How does a binder grip a surface that mixes broad tyrosine rings with flexible arginine and glutamine side chains? This site on a bacterial methylated-DNA--[protein]-cysteine S-methyltransferase offers nonpolar faces to cover, but also polar groups that are costly to bury without a partner.

Target sequence: MKTDTQALTFQQKIYWLVKQIPVGRVATYGQIAALCGWPRHARYVGYALYQVAPNSDIPWHRVVNAQGKISYAPQRQGTDELQRWRLEAEGIIFEAGDRINLRRYQWQPSVIVDELLIATETSAVG

Starting nanobody: EVQLLESGGGEVQPGGSLRLSCAASGFTFDDYLMSWYRQAPGKQREWVSTILDEGNTFYAESVKGRFTISRDNAKNTLYLQMSSLRAEDTAVYYCAAEGFSGDDDDYGPDSAPDYWGQGTLVTVKP

Folding the sequences together gives this model.
């Protein structure tokens, strides 16, 4: 698939960014929204990731809330448990209260941010 | 006063179609993402679909390809076009409005909407 940043929707940018999260790291919904250029739209990241099939190659399981917790919802019917299992399989340790230590595990995407900044600078000079 | 008034519910044969409408007033419609939820007898209310102010749409897996959400911002009206209806689609359907959050907490379909309509009943009969 050709990736043209001028043609990408907000949803497509979310999926591309989520694919960049390394094994054993997590990002927050707000972090992904901010990297997409829409820092107040964390809710949209949640909706976009809800659309992803559980067996997709998009690592939706690596996105957690700002508290370091998995989002539990009745309509997800067991995908909450799958998310935890996948994170544990990647070496992430849940602390008391089912919390991930974000200081330890949160993704720090300097290379990806530089690529996004280059794209933004190309479009923003006016 | 905020009002969300659903209409268009009724009885329909399997494989049939219905179009639901939700007339909104009392808030700036363009500033809200709009959603449909449904609640079958004896079950928890579940998210069906969301449309962003920019027109991007999201669907629960159970309705993808069969339901189409749309909005007319000039008329402050949300729509749900339902086709290929099945018995499992029988439910009270609710219109909901969700504002943007300033927090970077967990968001998506498990977030509580700010406003709800009264619901309209859709019955799919044998």
């Amino acid at each position: 698939m050709k990736t043209d940043t001028q043609a990408l929707t907000f949803q497509q940018k979310i999926y591309w960014l989520v694919k960049q999260i390394p094994v054993g790291r997590v990002a927050t919904y707000g972090q992904i929204a901010a990297l997409c250029g829409w820092p107040r739209h964390a809710r949209y990241v949640g909706y976009a990731l809800y659309q992803v099939a559980p067996n997709s190659d998009i690592p939706w399981h690596r996105v957690v809330n700002a508290q370091g917790k998995i989002s539990y919802a009745p309509q997800r019917q067991g995908t909450d448990e799958l998310q935890r299992w996948r994170l544990e399989a990647e070496g992430i340790i849940f602390e008391a209260g089912d919390r991930i230590n974000l200081r330890r595990y949160q993704w720090q995407p300097s290379v990806i941010v530089d690529e996004l900044l280059i794209a933004t600078e190309t479009s923003a000079v006016g | 006063e905020v009002q969300l008034l659903e209409s268009g519910g009724g009885e329909v044969q399997p494989g049939g179609s219905l179009r639901l409408s939700c007339a909104a007033s009392g808030f700036t419609f363009d500033d809200y993402l709009m959603s449909w939820y449904r609640q079958a007898p004896g079950k928890q209310r579940e998210w069906v679909s969301t449309i962003l102010d920019e027109g991007n749409t999201f669907y629960a897996e159970s309705v993808k390809g069969r339901f189409t959400i749309s909005r007319d911002n000039a008329k402050n009206t949300l729509y749900l076009q339902m086709s290929s209806l099945r018995a499992e689609d029988t439910a009270v359907y609710y219109c909901a409005a969700e504002g943007f959050s300033g927090d970077d907490d967990d968001y998506g379909p498990d977030s509580a909407p700010d406003y709800w309509g009264q619901g309209t009943l859709v019955t799919v009969k044998p």

All structures and effects on binding here are computed, not measured. Numbering runs sequentially along each chain and follows no antibody scheme. Each mutant is built from and compared with the reference, the best design so far, initially the starting nanobody. Edited positions always belong to the binder.

Problem: In CDR3, E98 forms a salt bridge with target R43 and hydrogen-bonds to target Y47, while the G99 backbone bonds to R43. What does E98D/G99Y do?

Solution: Computed binding goes down, and no reliable pose emerges. Aspartate may fall short of its partners, or tyrosine may crowd the loop.

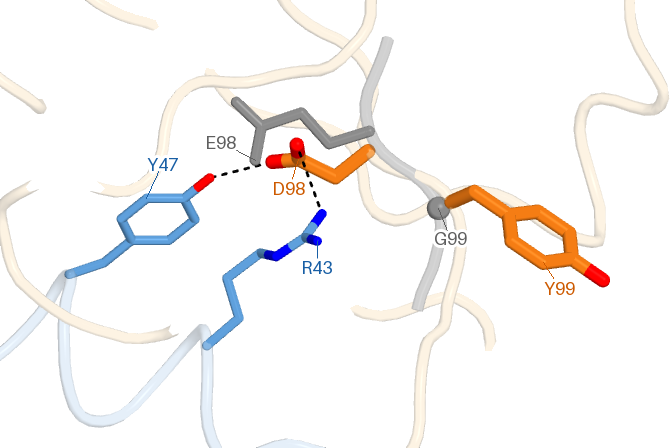
E98D/G99Y beside target R43 and Y47, with old side chains gray, new ones orange and target residues blue. Each close-up shows one of several predicted models, with close polar atoms joined by dashes; the text follows the consensus of the predictions, so the two can differ.

Problem: G108 in CDR3 grazes target R43, G46 and Y47. P109 rests against target Y47 and Y50, its backbone bonding to Q75. How does G108H/P109R fare?

Solution: It is predicted to bind worse, with uncertain placement. Added bulk at 108 or loss of the rigid proline could be responsible.

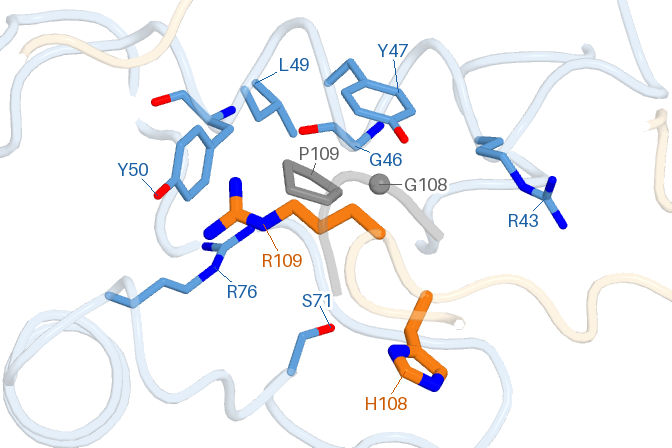
G108H/P109R laid onto the earlier pose, near target R43, G46, Y47 and Y50.

Problem: T57 in CDR2 has no consistent partner, whereas E98 engages target R43 and Y47. What follows from T57N/E98L?

Solution: The modelled interface improves, making this the reference. L98 lies against target R43, and N57 brushes target Y44. Binder Y37 now hydrogen-bonds to target Y47, and binder L52 and D104 reach target H41 and A66, respectively. Leucine may suit the arginine's nonpolar stem, though neither edit is tested alone.

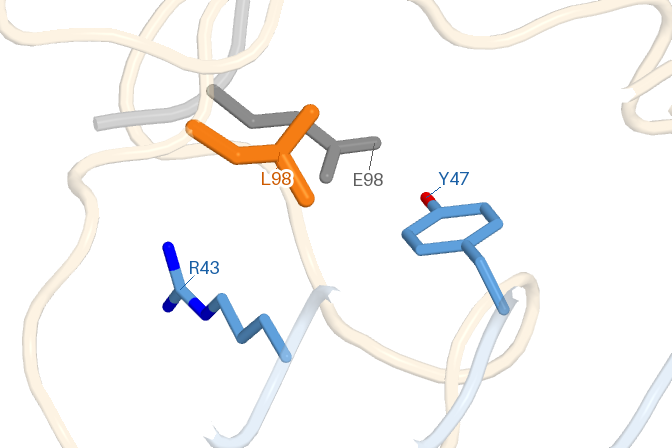
E98L beside target R43 and Y47.

Problem: F58 in CDR2 spreads across target Q11, Y44, Y47, A48 and Q51, while G108 sits near target G46. What happens with F58L/G108D?

Solution: Computed binding goes down sharply, leaving no dependable pose. A carboxylate pressed against the target helix is one possible cause, and the lost ring another.

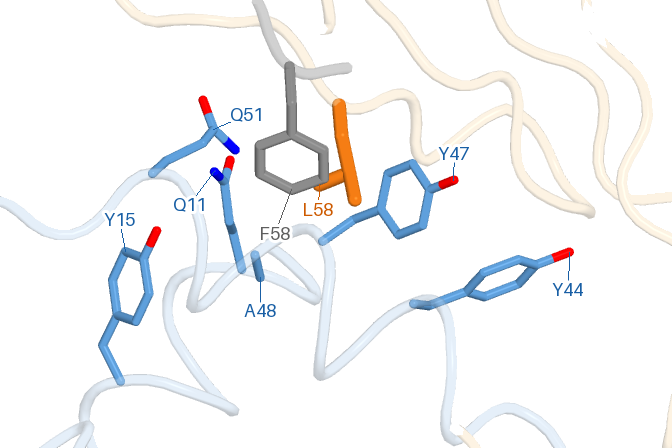
F58L among target Q11, Y44, Y47 and Q51.

Problem: With those same contacts at stake, how does the opposite charge fare in F58L/G108R?

Solution: This mutant is also predicted to bind far worse and cannot be placed reliably. Since both charges fare badly, size or backbone shape at 108 may matter more, unless the shared leucine is responsible.

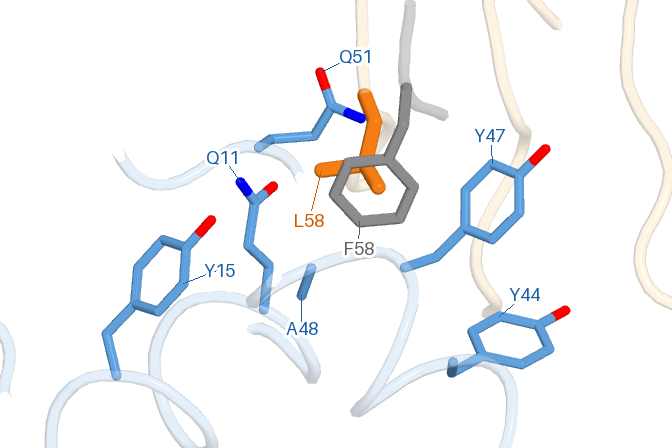
F58L with target Y44, Y47, A48 and Q51.

Problem: What does F58L do alone, on that patch between target Q11 and Q51?

Solution: Computed binding is about unchanged, and the reference keeps F58. Leucine touches only target Y47 and Q51. Nearby contacts shuffle, with target Y47 gaining binder L33 but losing binder Y37 and W47. This points to the G108 edits as the likely source of the two large losses.

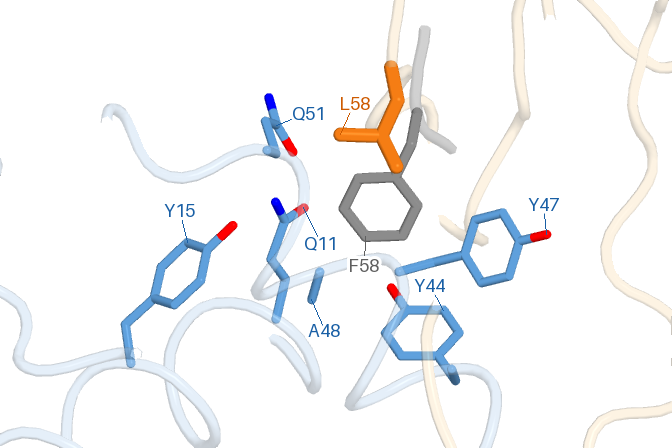
F58L facing target Q11, Y47 and Q51.

Problem: F58Y/G108R adds a hydroxyl to the ring covering target Y47 and replaces the glycine near target G46. What results?

Solution: The modelled interface deteriorates, and the pose is unresolved. Keeping an aromatic ring at 58 apparently cannot offset arginine at 108.

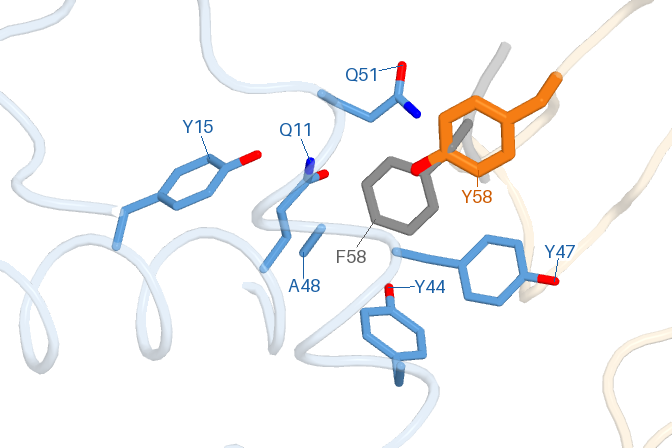
F58Y among target Q11, Y44, Y47 and Q51.

Problem: N57 only skims target Y44, as G108 does target R43, G46 and Y47. How does N57E/G108I compare?

Solution: It is predicted to bind worse, again without a trustworthy pose. Glutamate may contribute, but the pattern suggests that even a nonpolar side chain fits poorly at 108.

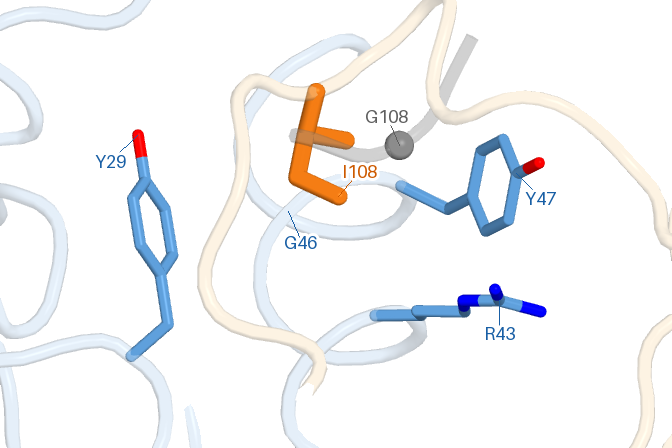
G108I near target Y29, R43, G46 and Y47.

Problem: Y59 in CDR2 bonds through its backbone to target Q51. D110 in CDR3 touches target A73 and forms a salt bridge with R76. What does Y59L/D110Y do?

Solution: Computed binding goes up, and both edits enter the reference. Y110 lies against target Y50, A73, Q75 and R76 and hydrogen-bonds to the Q75 backbone, while L59 hardly meets Q51. Binder S101 gains a backbone bond to target R40, although contacts with target A66 and Q67 disappear. The ring's broad packing plausibly outweighs the salt bridge, but the two edits' contributions are not separated.

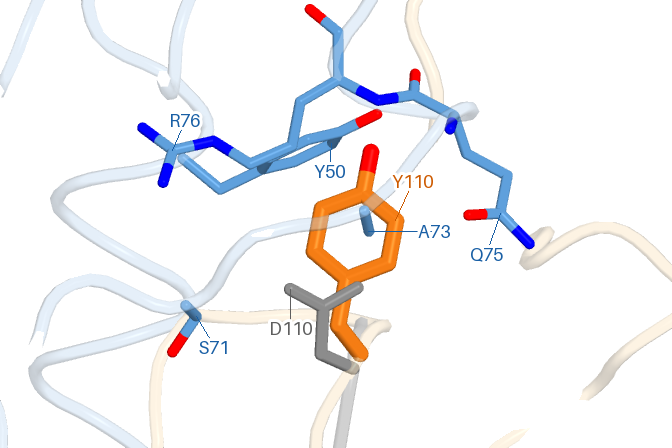
D110Y beside target Y50, A73, Q75 and R76.

Problem: T50 in CDR2 sits against target Y47. What is the effect of T50D?

Solution: The modelled interface deteriorates severely, with no credible pose. This edit probably forces a charge to shed water beside an aromatic ring without compensation.

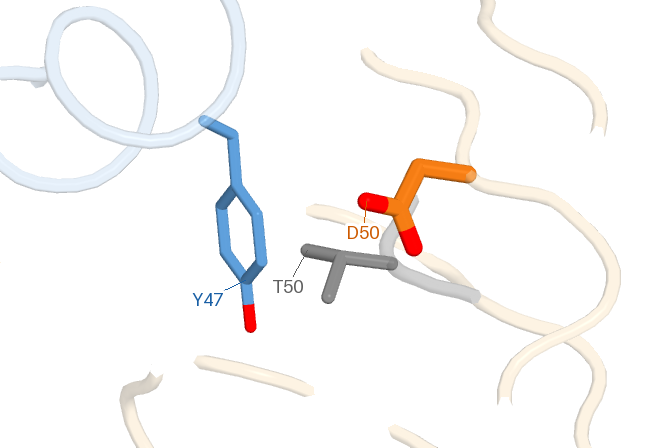
T50D next to target Y47.

Problem: N56 in CDR2 touches and hydrogen-bonds to target Y44, and S111 in CDR3 grazes target R43. How does N56D/S111M fare?

Solution: Computed binding goes down. D56 contacts target F10 and bonds to its backbone, and M111 leans on target R43, but binder S101 loses its bond to target R40. The new contacts may not repay those given up.

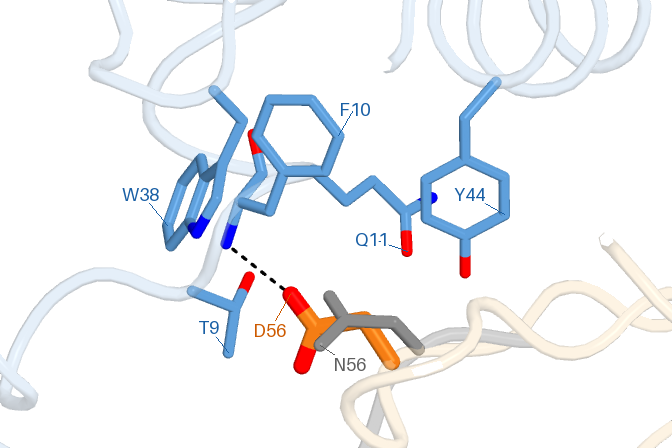
N56D near target F10, W38 and Y44.

Problem: In CDR3, L98 rests on target R43 and Y107 on target Y29. What comes of L98G/Y107H?

Solution: Predicted binding holds roughly level, so the reference stands. H107 still meets Y29, G98 scarcely reaches R43, and binder L33 gains contact with target Y47. Leucine's packing thus seems dispensable, and any earlier benefit at 98 may have come from removing glutamate.

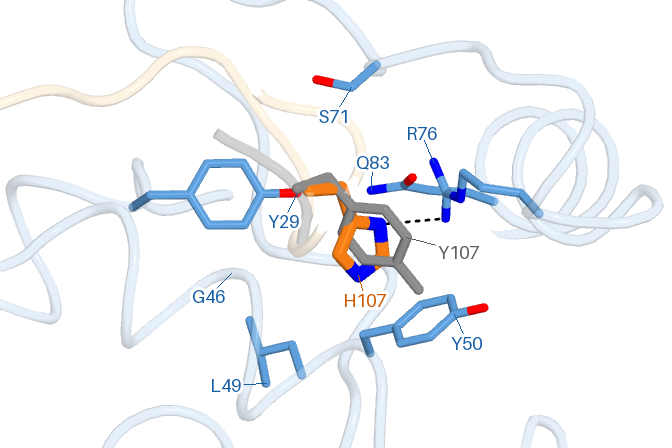
Y107H among target Y29, Y50 and S71.

Problem: F100 in CDR3 covers target R40 and H41, while Y110 spans target Y50, A73, Q75 and R76. What does F100R/Y110D change?

Solution: The mutant is predicted to bind worse. R100 retains only R40, and D110 makes glancing contact with target S71, Y72 and A73. Lost aromatic packing at either position is a likely cause, perhaps compounded by repulsion between arginines.

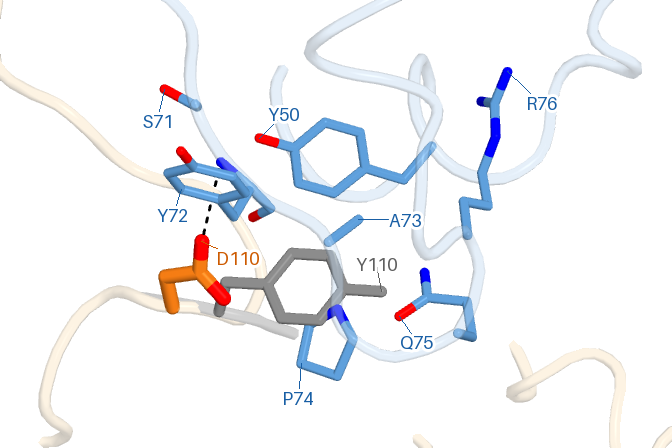
Y110D beside target Y50, A73, Q75 and R76.

Problem: N56 hydrogen-bonds to target Y44, and the G99 backbone to target R43. What happens with N56F/G99F?

Solution: The modelled interface deteriorates. F56 meets target F10 and Y44, and F99 keeps the backbone bond. However, binder L52 loses target F10, binder S101 its bond to target R40, and binder D114 its salt bridge with target R43. The added rings may displace useful neighbours.

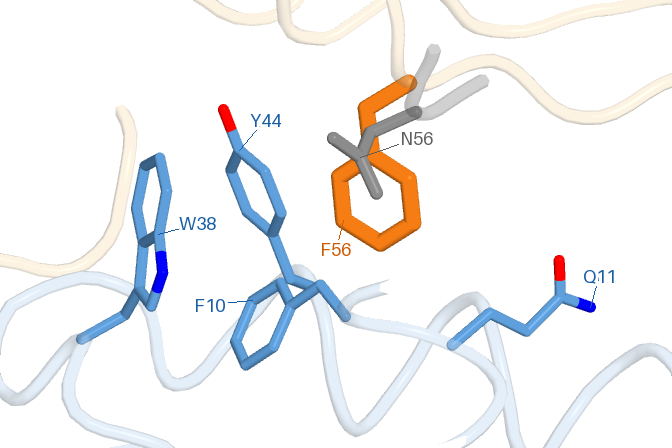
N56F near target F10, W38 and Y44.

Problem: F58 still contacts target Q11, Y44, Y47, A48 and Q51. What does F58L do with Y59L/D110Y present?

Solution: Computed binding goes up greatly, and this mutant becomes the reference. L58 keeps all those partners except Q51, which now bonds to the backbone of binder L59, while binder N56 stops packing against target Y44. The smaller side chain may let the neighbouring backbone settle closer, although the contacts do not fully explain so large a gain.

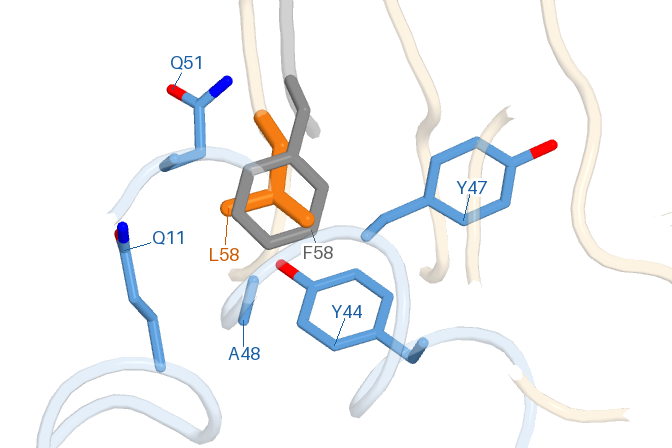
F58L amid target Q11, Y44, Y47, A48 and Q51.

The best design overall carries T57N/F58L/Y59L/E98L/D110Y and is predicted to bind far better than the start, with a confidently modelled interface.

Final sequence: EVQLLESGGGEVQPGGSLRLSCAASGFTFDDYLMSWYRQAPGKQREWVSTILDEGNNLLAESVKGRFTISRDNAKNTLYLQMSSLRAEDTAVYYCAALGFSGDDDDYGPYSAPDYWGQGTLVTVKP

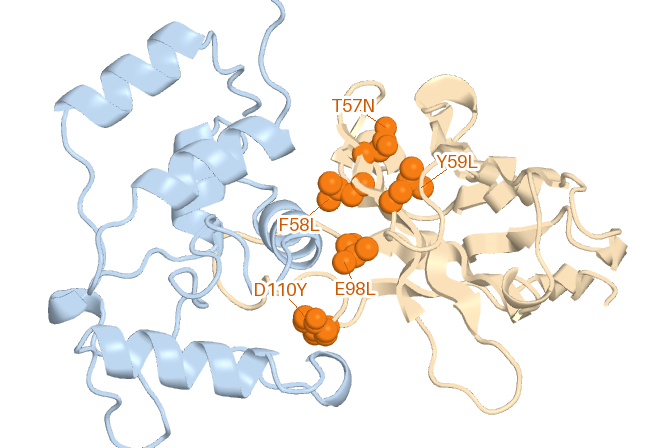
The final complex, with the target pale blue, the binder pale orange and side chains that differ from the start as orange spheres.

What does this target want from a binder? The predictions favor uncharged cover for target Y44, Y47 and Y50, supplied by binder L33, W47, T50, L52, L58 and P109, with binder Y37 hydrogen-bonding to target Y47. Leucine beats phenylalanine at 58 only once Y59L/D110Y is present, so a neutral edit can deserve another look after other positions change.

Around that core, the favored designs carry aromatic rings at binder 100, against target R40 and H41, and at 110, against target Y50, A73, Q75 and R76. Target R43 takes a salt bridge from binder D114 and needs no acid at 98. Backbone bonds from binder L59 to target Q51 and from binder S101 to target R40 appear worth preserving.

The predictions argue against aspartate at binder 50 and against replacing G108, although every edit at 108 comes paired with another. More tentatively, they favor keeping asparagine at 56 and avoiding bulky rings at 99.